Researcher: The target is a bacterial globin-sensor domain-containing protein: MSERQVVDTDTAQEFMSQILDVVDVERLAGIATELEAKSAWFQERLTSAALASMTSDGFEELLGRVFATRGKTRKTLLAMPFEDVRAWMADLLYGDDELPVRFQRFADHLDGVADNLRIDFASELLHFNDPERHWLWTRWMWDPKTKTGSVPLVTYAEYDLGGETAAEVYMKIGRAVAFVHEVGGAAGFQTISRSIFGTDVFLCCVYVVYAYTVLKMRMTQEFNKVMPGLTEFCRRLLGLHRKGPQVAAAPGA

The starting nanobody, numbered sequentially, is: QVQLVETGGGLVQPGGSLRLSCTASGFYVDEINMNWVRQAPGKGLEWLSGIIEILESAYYADSVKGRFTISRDNAKNTLYLQMNSLQPDDTAVYFCAKDLSDTVFSFGLGDIDIWGQGTQVTVSS

Here is the predicted structure of the unmutated complex.
């Protein structure tokens, strides 16, 4: 199956045009550079040797850089025996079994974490530790529960991203993302970055532009207290930084 | 087993304030999109406010922006709607609702999974 049979290049091109109506490419390239820095940070801390000597404080710092590990998920992961979690991460990243087997085993260990957040966490570790070989799969790229995400927005409807297991879907998403990456020149998003991080930024922006369409909201200065701009949403979805408005806690919480 | 219970409705004079509460059971309010929706007498459903969890952001309809504030207390598994500067046309039954997931694609009236029973708000002198 070729990228022409999977990726709707004309639709990807139209999304890129809509994205550039809201934000200049230099800001998007800046986000890709932040992802390169995030990946370098992960690679330094997740080598086999570094992981073996990682402390619980180091793990907590790592979770601060992962999109999936906010709120309750962060608390649940930090409550697990760290030596077990470290061993599970080592198996995911460096184990001897095939990637789908290791992926599924890691997800199955994370008792008490929602299924889609286990998957997000596993893919973020794999991707940022080895972006040349492993891809990002977060629920904004593909949500099997609702059959939605930015990947299906730029692929043909007959391309099936479904599967019976998380591992099966992970492998399908990897093929789809690889095809999206290959059309980056024709679709225009290679101008963000020629690396896979340019594709990550593009798919993230596709999600945010679609979110604005669904919400019938436009990014304006008078709404910035409640709704951050496209680049801020993208940075949040990519686990780079949290700022701007958040859901207010109830008094006395 | 999944349930939403709204409280805090009542009669209030124009210009007044109310805080609605919605306590969830069977799921966690910080793992899913949550919404407030109202239905005025003889009218259709009007989406008011919601949290898109994956974006960690609150959103408001133009008709209530600046007057209403959505919030939550995750320890109590409770969603709130603070309503200020109430007007007679805010009279409605107010519903708490959860979506199917925490993404933007399942956000809004067409993708609501579970509704509460509603709480009546009446604004009159």
């Amino acid at each position: 199956m070729s990228e022409r049979q999977v990726v709707d290049t004309d639709t990807a091109q139209e999304f890129m045009s809509q994205i550039l109506d809201v934000v200049d490419v230099e800001r998007l390239a800046g986000i890709a550079t932040e992802l390169e820095a995030k990946s370098a940070w992960f690679q330094e801390r997740l080598t086999s040797a570094a992981l073996a000597s990682m402390t619980s404080d180091g793990f907590e710092e790592l979770l601060g850089r992962v999109f999936a590990t906010r709120g309750k998920t962060r608390k649940t992961l930090l409550a697990m025996p760290f030596e077990d979690v470290r061993a599970w991460m080592a198996d995911l990243l460096y184990g001897d079994d095939e990637l789908p087997v290791r992926f599924q085993r890691f997800a199955d260990h994370l008792d008490g974490v929602a299924d889609n957040l286990r998957i997000d966490f596993a893919s973020e570790l794999l991707h940022f530790n080895d972006p040349e070989r492993h891809w990002l799969w977060t629920r904004w790229m593909w949500d099997p529960k609702t059959k939605t995400g930015s990947v299906p927005l730029v692929t043909y409807a007959e391309y099936d991203l479904g599967g019976e297991t998380a591992a099966e879907v992970y492998m399908k998403i990897g093929r789809a993302v690889a095809f999206v990456h290959e059309v980056g020149g024709a679709a225009g998003f290679q101008t963000i970055s020629r690396s896979i991080f340019g594709t990550d930024v593009f798919l993230c922006c596709v999600y945010v532009v679609y979110a604005y369409t669904v919400l019938k909201m436009r990014m304006t200065q008078e709404f910035n207290k409640v709704m951050p701009g496209l680049t801020e949403f993208c940075r949040r979805l990519l686990g780079l930084h949290r700022k701007g408005p958040q859901v207010a806690a109830a008094p006395g919480a | 087993q999944v349930q939403l219970v709204e409280t805090g409705g009542g009669l209030v004079q124009p210009g007044g304030s109310l805080r609605l509460s919605c306590t969830a059971s069977g799921f966690y309010v910080d793992e899913i999109n949550m919404n407030w929706v109202r239905q005025a007498p003889g009218k259709g459903l009007e989406w008011l406010s919601g949290i898109i969890e994956i974006l960690e952001s609150a959103y408001y309809a133009d008709s209530v922006k600046g007057r209403f504030t959505i919030s939550r207390d995750n320890a109590k598994n409770t969603l709130y709607l603070q309503m200020n500067s109430l007007q007679p046309d805010d009279t409605a039954v107010y519903f708490c609702a959860k979506d199917l997931s925490d993404t933007v694609f399942s956000f809004g009236l067409g993708d609501i999974d579970i509704w509460g029973q509603g709480t009546q708000v009446t604004v009159s002198s």

Modeller: All structures and binding changes here are computed predictions, unconfirmed by measurement.

Researcher: Does L55V with E56D compromise binding relative to the start?

Modeller: Yes, predicted binding is worse, so the start remains the parent sequence. In the binder's CDR2, Leu55 rests against target Phe233 and Glu56 forms a salt bridge with target Arg70. Shorter replacements may not reach, but the candidate cannot be placed reliably.

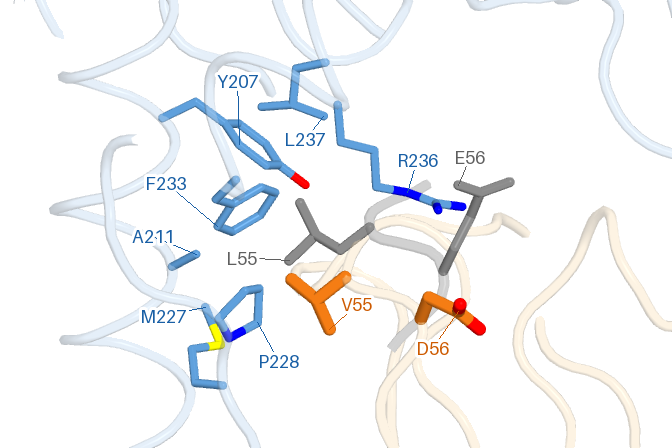
L55V and E56D near target Phe233 and Arg236, with old side chains gray, new ones orange and target residues blue. Dashes in these pictures mark polar contacts in a single prediction; only those that persist from model to model count as bonds in the text.

Researcher: Is D102W with F107V better, worse, or the same as the parent sequence?

Modeller: Worse, as modelled, with an uncertain pose. In CDR3, Asp102 pairs with target Arg139, while binder Phe107 only grazes target Leu215. Losing the negative charge is a plausible cause.

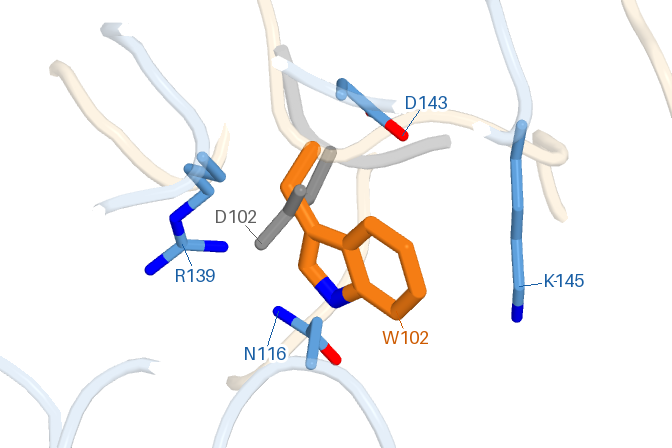
D102W near target Asn116, Arg139 and Asp143.

Researcher: Would the nanobody bind better or worse after L55M and T103D?

Modeller: Worse, the prediction says. Binder Leu55 contacts target Phe233, and binder Thr103 lies against target Arg139. Aspartate beside arginine might seem attractive, but without a dependable pose the decline is unexplained.

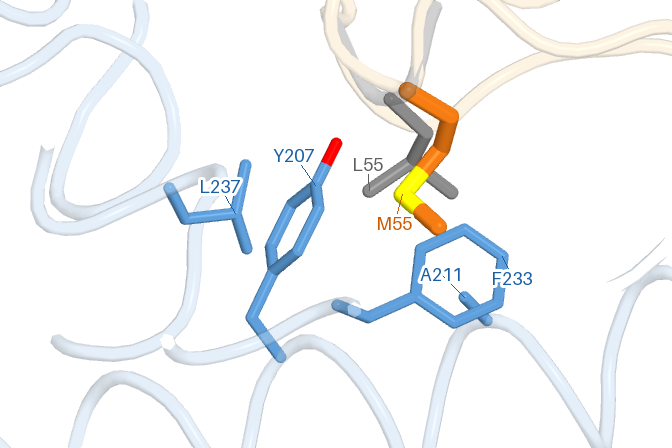
L55M overlaid on the parent's pose, near target Phe233 and Leu237.

Researcher: Do I51E and S106Y compromise binding?

Modeller: Yes, they are predicted to. Binder Ile51 meets target Val247, and binder Ser106 just brushes target Thr146. The new contacts are unresolved, though glutamate may suit a hydrophobic neighbour poorly.

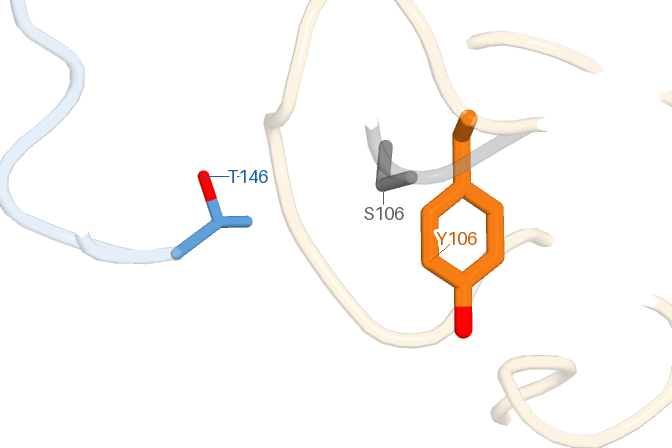
S106Y overlaid on the parent's pose, beside target Thr146.

Researcher: Is Y28R with E56D better, worse, or the same?

Modeller: Predicted worse, with no clear placement. Tyr28 in CDR1 leans on target Lys72, which could repel an arginine. Shortening binder Glu56 may also strain its bridge to target Arg70.

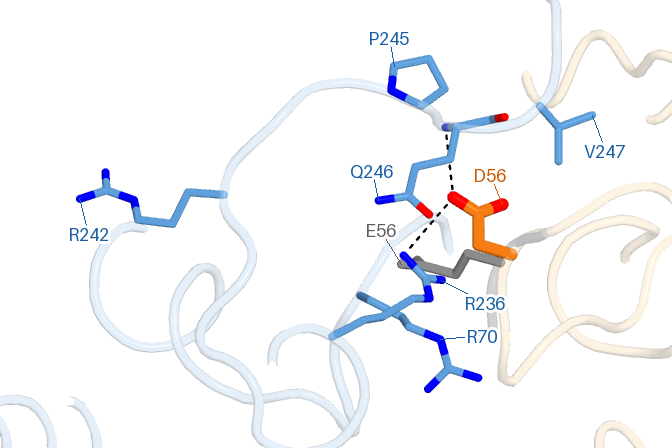
E56D near target Arg70 and Arg236.

Researcher: Would binding be better or worse after D102T and V104L?

Modeller: Worse, as computed. Threonine removes the charge facing target Arg139. Binder Val104 nestles among target Tyr207, Ala211, Val214 and Leu215, where leucine might be crowded, although the new geometry is uncertain.

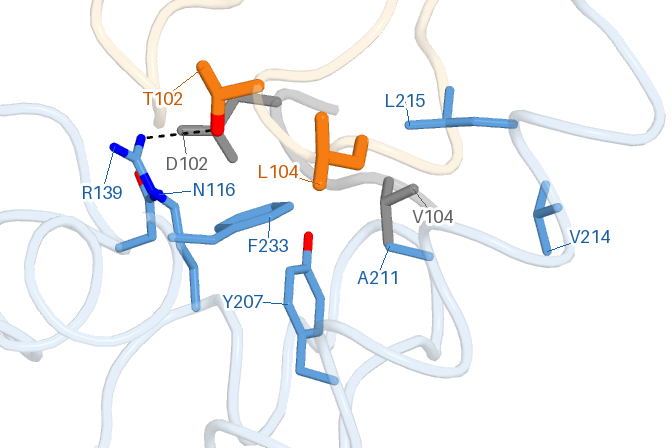
V104L and D102T near target Arg139, Tyr207 and Ala211.

Researcher: Do Y28D and L55I compromise binding?

Modeller: Yes, predicted binding falls, and no trustworthy pose emerges. Aspartate could attract target Lys72 but gives up the ring lying against it. Isoleucine branches closer to the backbone than leucine, possibly fitting target Phe233 less well.

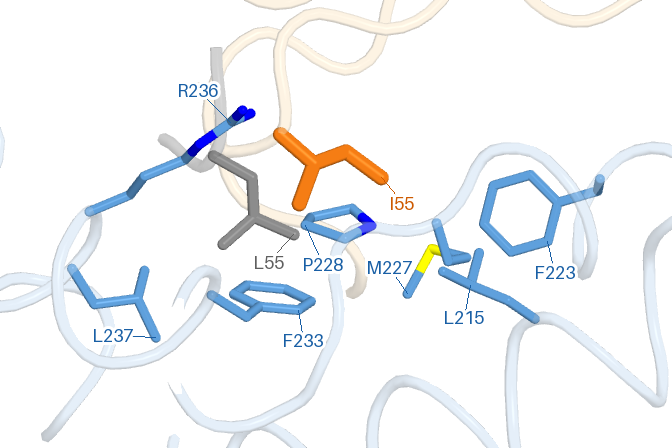
L55I near target Phe233, Arg236 and Leu237.

Researcher: How does S57A with D102S compare with the parent sequence?

Modeller: It is predicted to be worse. Binder Ser57 touches target Phe233, and binder Asp102 bridges to target Arg139. The candidate's contacts are unclear, but the missing charge is again a suspect.

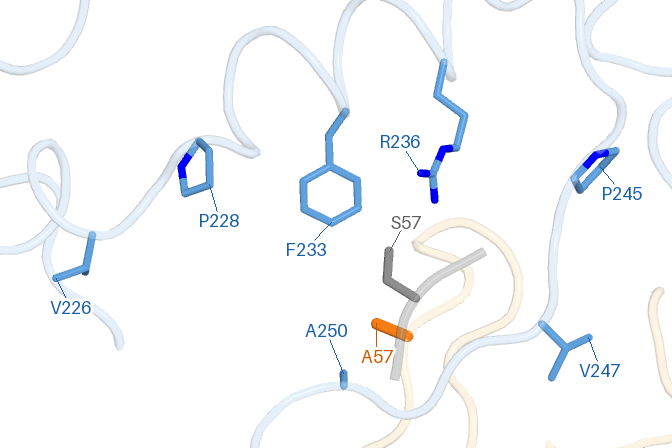
S57A near target Pro228, Phe233 and Arg236.

Researcher: Would the nanobody bind better or worse after S101Y and F105Y?

Modeller: Neither, predicted binding is similar, so the parent sequence stays. Binder position 101 trades a hydrogen bond to target Asp143 for contact with Thr146. Binder Tyr105 keeps target Thr148, Tyr207 and Tyr210, loses Gly149, and adds Ala211, Val214 and a backbone hydrogen bond with Arg218. The pose shifts, however, taking binder Ile52 and Tyr59 off target Leu215 and bringing binder Asp102 near the like-charged target Asp143. Gains and losses may cancel.

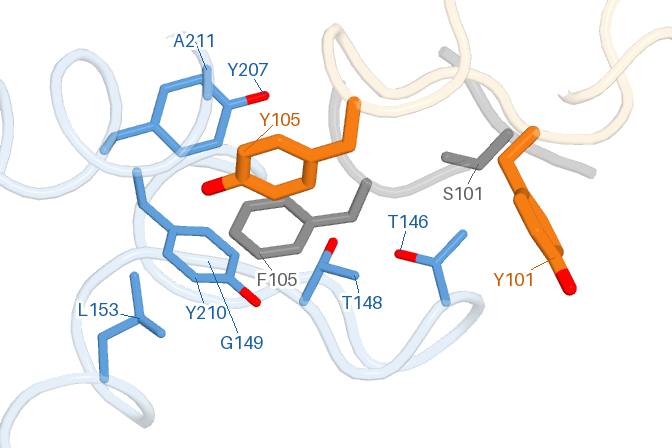
F105Y and S101Y near target Thr146, Tyr207 and Tyr210.

Researcher: Do E53W and L100E compromise binding?

Modeller: Yes, according to the prediction. Binder Glu53 scarcely reaches target Arg70, and binder Leu100 makes a backbone hydrogen bond with target Lys145. These contacts do not explain the loss, and the candidate's placement is doubtful.

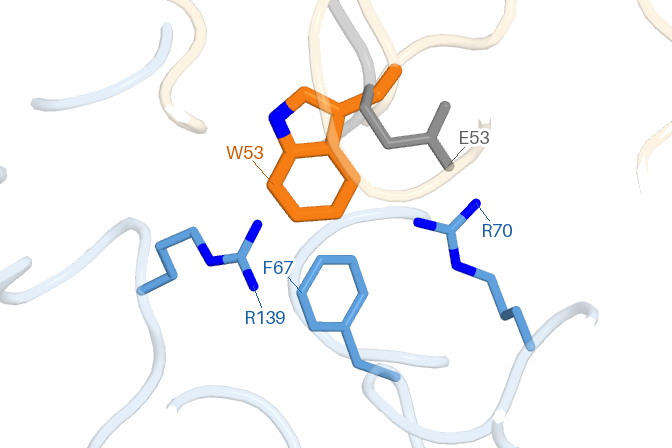
E53W near target Phe67, Arg70 and Arg139.

Researcher: Is E31I with D102F better, worse, or the same?

Modeller: Worse, as modelled, and its pose is unresolved. Binder Glu31 skims target Lys72, while binder Asp102 pairs with target Arg139. Hydrophobic replacements probably suit these positive neighbours less than acids do.

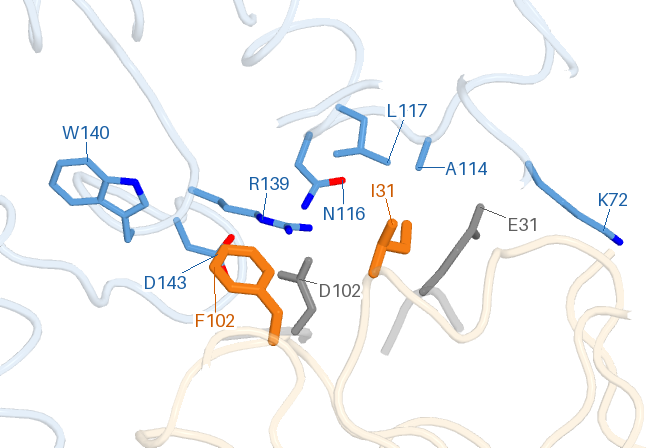
E31I and D102F near target Lys72, Leu117 and Arg139.

Researcher: Would binding be better or worse after E53D and I54Y?

Modeller: It is expected to be worse. Binder Glu53 has only marginal contact with target Arg70, but binder Ile54 sits among target Phe67, Trp140, Tyr207 and Leu237. Tyrosine may be too bulky or polar there, though no reliable structure shows this.

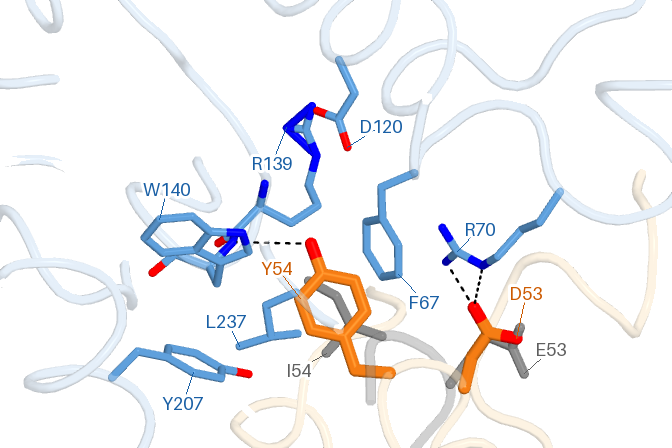
I54Y and E53D near target Phe67, Arg70 and Trp140.

Researcher: Do A58Y and F105S compromise binding?

Modeller: No, they give a large predicted improvement, and this candidate becomes the parent sequence. Binder Ser105 retains contact with target Thr148 and Tyr210, gives up Gly149 and Tyr207, and hydrogen-bonds to Thr146 and Thr148, polar partners suited to its hydroxyl. Binder Ala58 grazes target Val247, whereas Tyr58 has no consistent partner.

Elsewhere, binder Trp47 gains target Met219 and binder Glu56 hydrogen-bonds to target His241, while binder Ile51 and Arg72 lose their packing against target Val247. The contacts point toward position 105, but neither mutation is tested alone.

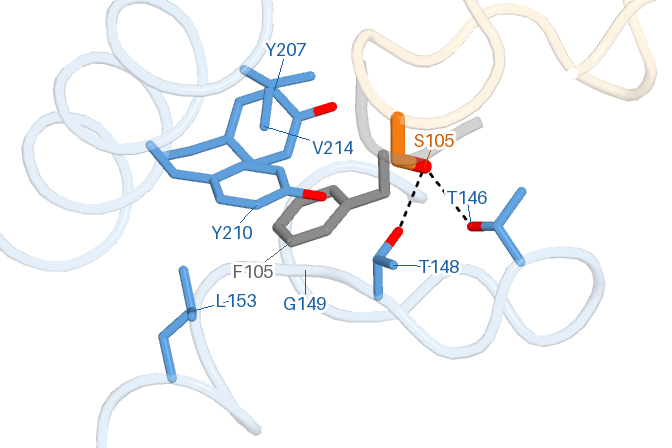
F105S near target Thr146, Thr148 and Tyr210.

Researcher: Is S105L with G108L better, worse, or the same as this new parent sequence?

Modeller: Better, by prediction, and both mutations carry forward. Binder Leu105 exchanges serine's hydrogen bonds for added contact with target Tyr207, Ala211 and Val214, plus a backbone hydrogen bond with Tyr207. Where binder Gly108 has no steady partner, Leu108 meets target Ala211 and Lys225 and makes a backbone hydrogen bond with Arg218.

The pose shifts, moving binder Trp47 from target Met219 to Phe223 and binder Ile54 off target Trp140. Fuller coverage of the hydrophobic helix surface around target Ala211 may explain the pair's gain.

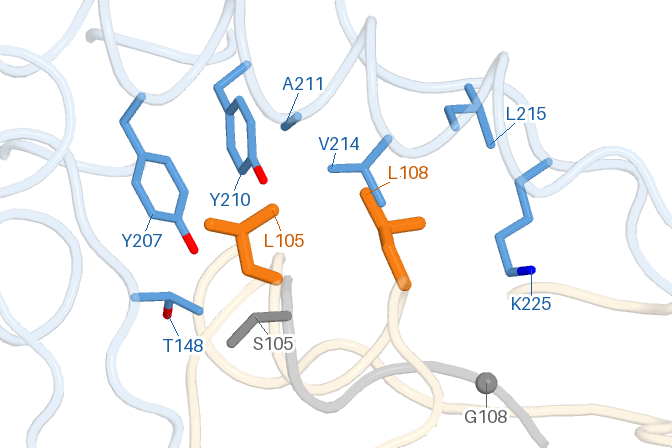
S105L and G108L near target Tyr207, Ala211, Val214 and Lys225.

Researcher: Would the nanobody bind better or worse after E53D and L108Y?

Modeller: Far worse, as computed. Binder Glu53 now forms a salt bridge with target Arg70, which aspartate preserves. Binder Tyr108 lies against target Leu215 and Arg218, losing leucine's backbone bond and its contacts with Ala211 and Lys225. Binder Glu56 also loses its hydrogen bond to target His241. The ring seems the likelier culprit, though the shorter acid may contribute.

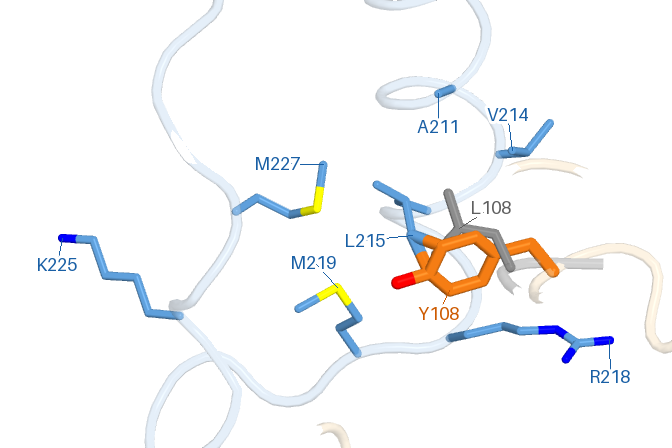
L108Y near target Ala211, Leu215 and Arg218.

Researcher: Do L100V and L108W compromise binding?

Modeller: Yes, the predicted loss is large. Binder Leu100 rests on target Lys145 and Thr146, which the shorter valine hardly reaches. Binder Trp108 leaves leucine's partners for target Leu215, Phe223 and Met227, and binder Tyr59 loses target Lys225. Both poor reach and excess bulk could matter.

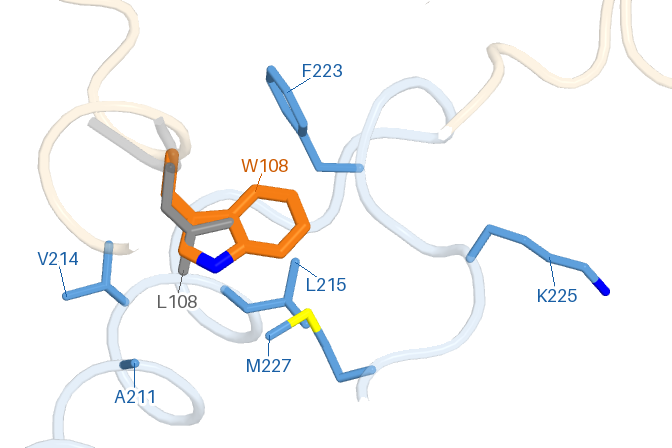
L108W near target Leu215, Phe223 and Met227.

Researcher: Is L55W with T103A better, worse, or the same?

Modeller: Far worse in the prediction, with no credible pose. Binder Leu55 fits against target Phe233 and Arg236, with a backbone hydrogen bond to the latter, and binder Thr103 contacts target Arg139 and Asp143. Tryptophan may overfill one site while alanine underfills the other.

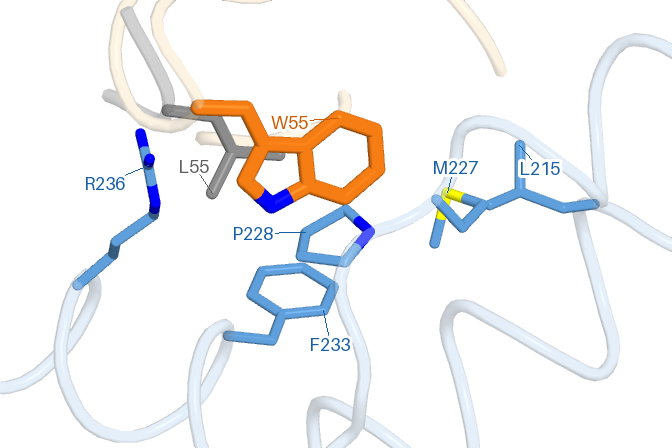
L55W near target Met227, Phe233 and Arg236.

Researcher: Which candidate ranks best overall?

Modeller: The one carrying A58Y, F105L and G108L is predicted to bind far better than the start: QVQLVETGGGLVQPGGSLRLSCTASGFYVDEINMNWVRQAPGKGLEWLSGIIEILESYYYADSVKGRFTISRDNAKNTLYLQMNSLQPDDTAVYFCAKDLSDTVLSFLLGDIDIWGQGTQVTVSS

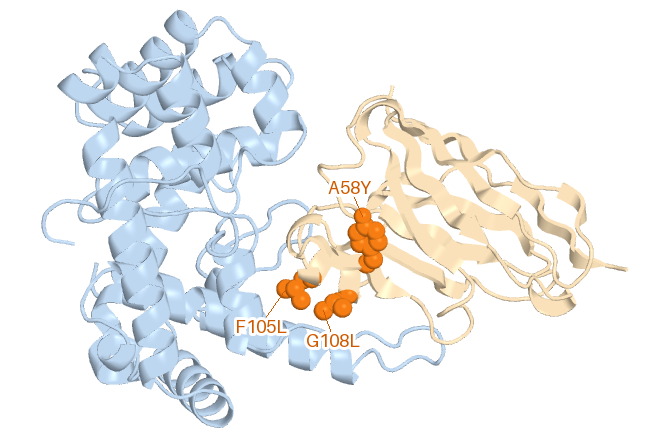
The whole final complex, with the target pale blue, the binder pale orange and side chains differing from the start as orange spheres.

Researcher: What does this target want from a binder?

Modeller: The predictions favor aliphatic CDR3 side chains, Val104, Leu105, Leu108 and Leu109, against the target's helical Tyr207, Tyr210, Ala211 and Val214. In CDR2, they favor hydrophobic Ile54 against target Phe67 and Leu237, and binder Leu55 against target Phe233 and Arg236.

Acids complement these patches: binder Asp102 pairs with target Arg70 and Arg139, binder Glu53 with target Arg70, and binder Glu56 hydrogen-bonds to target His241.

The predictions disfavor removing the charge at binder position 102, placing aromatic rings at 108, shortening Glu53 or Glu56, and replacing Leu55. Because the mutations all come in pairs, these single-position preferences remain inferences.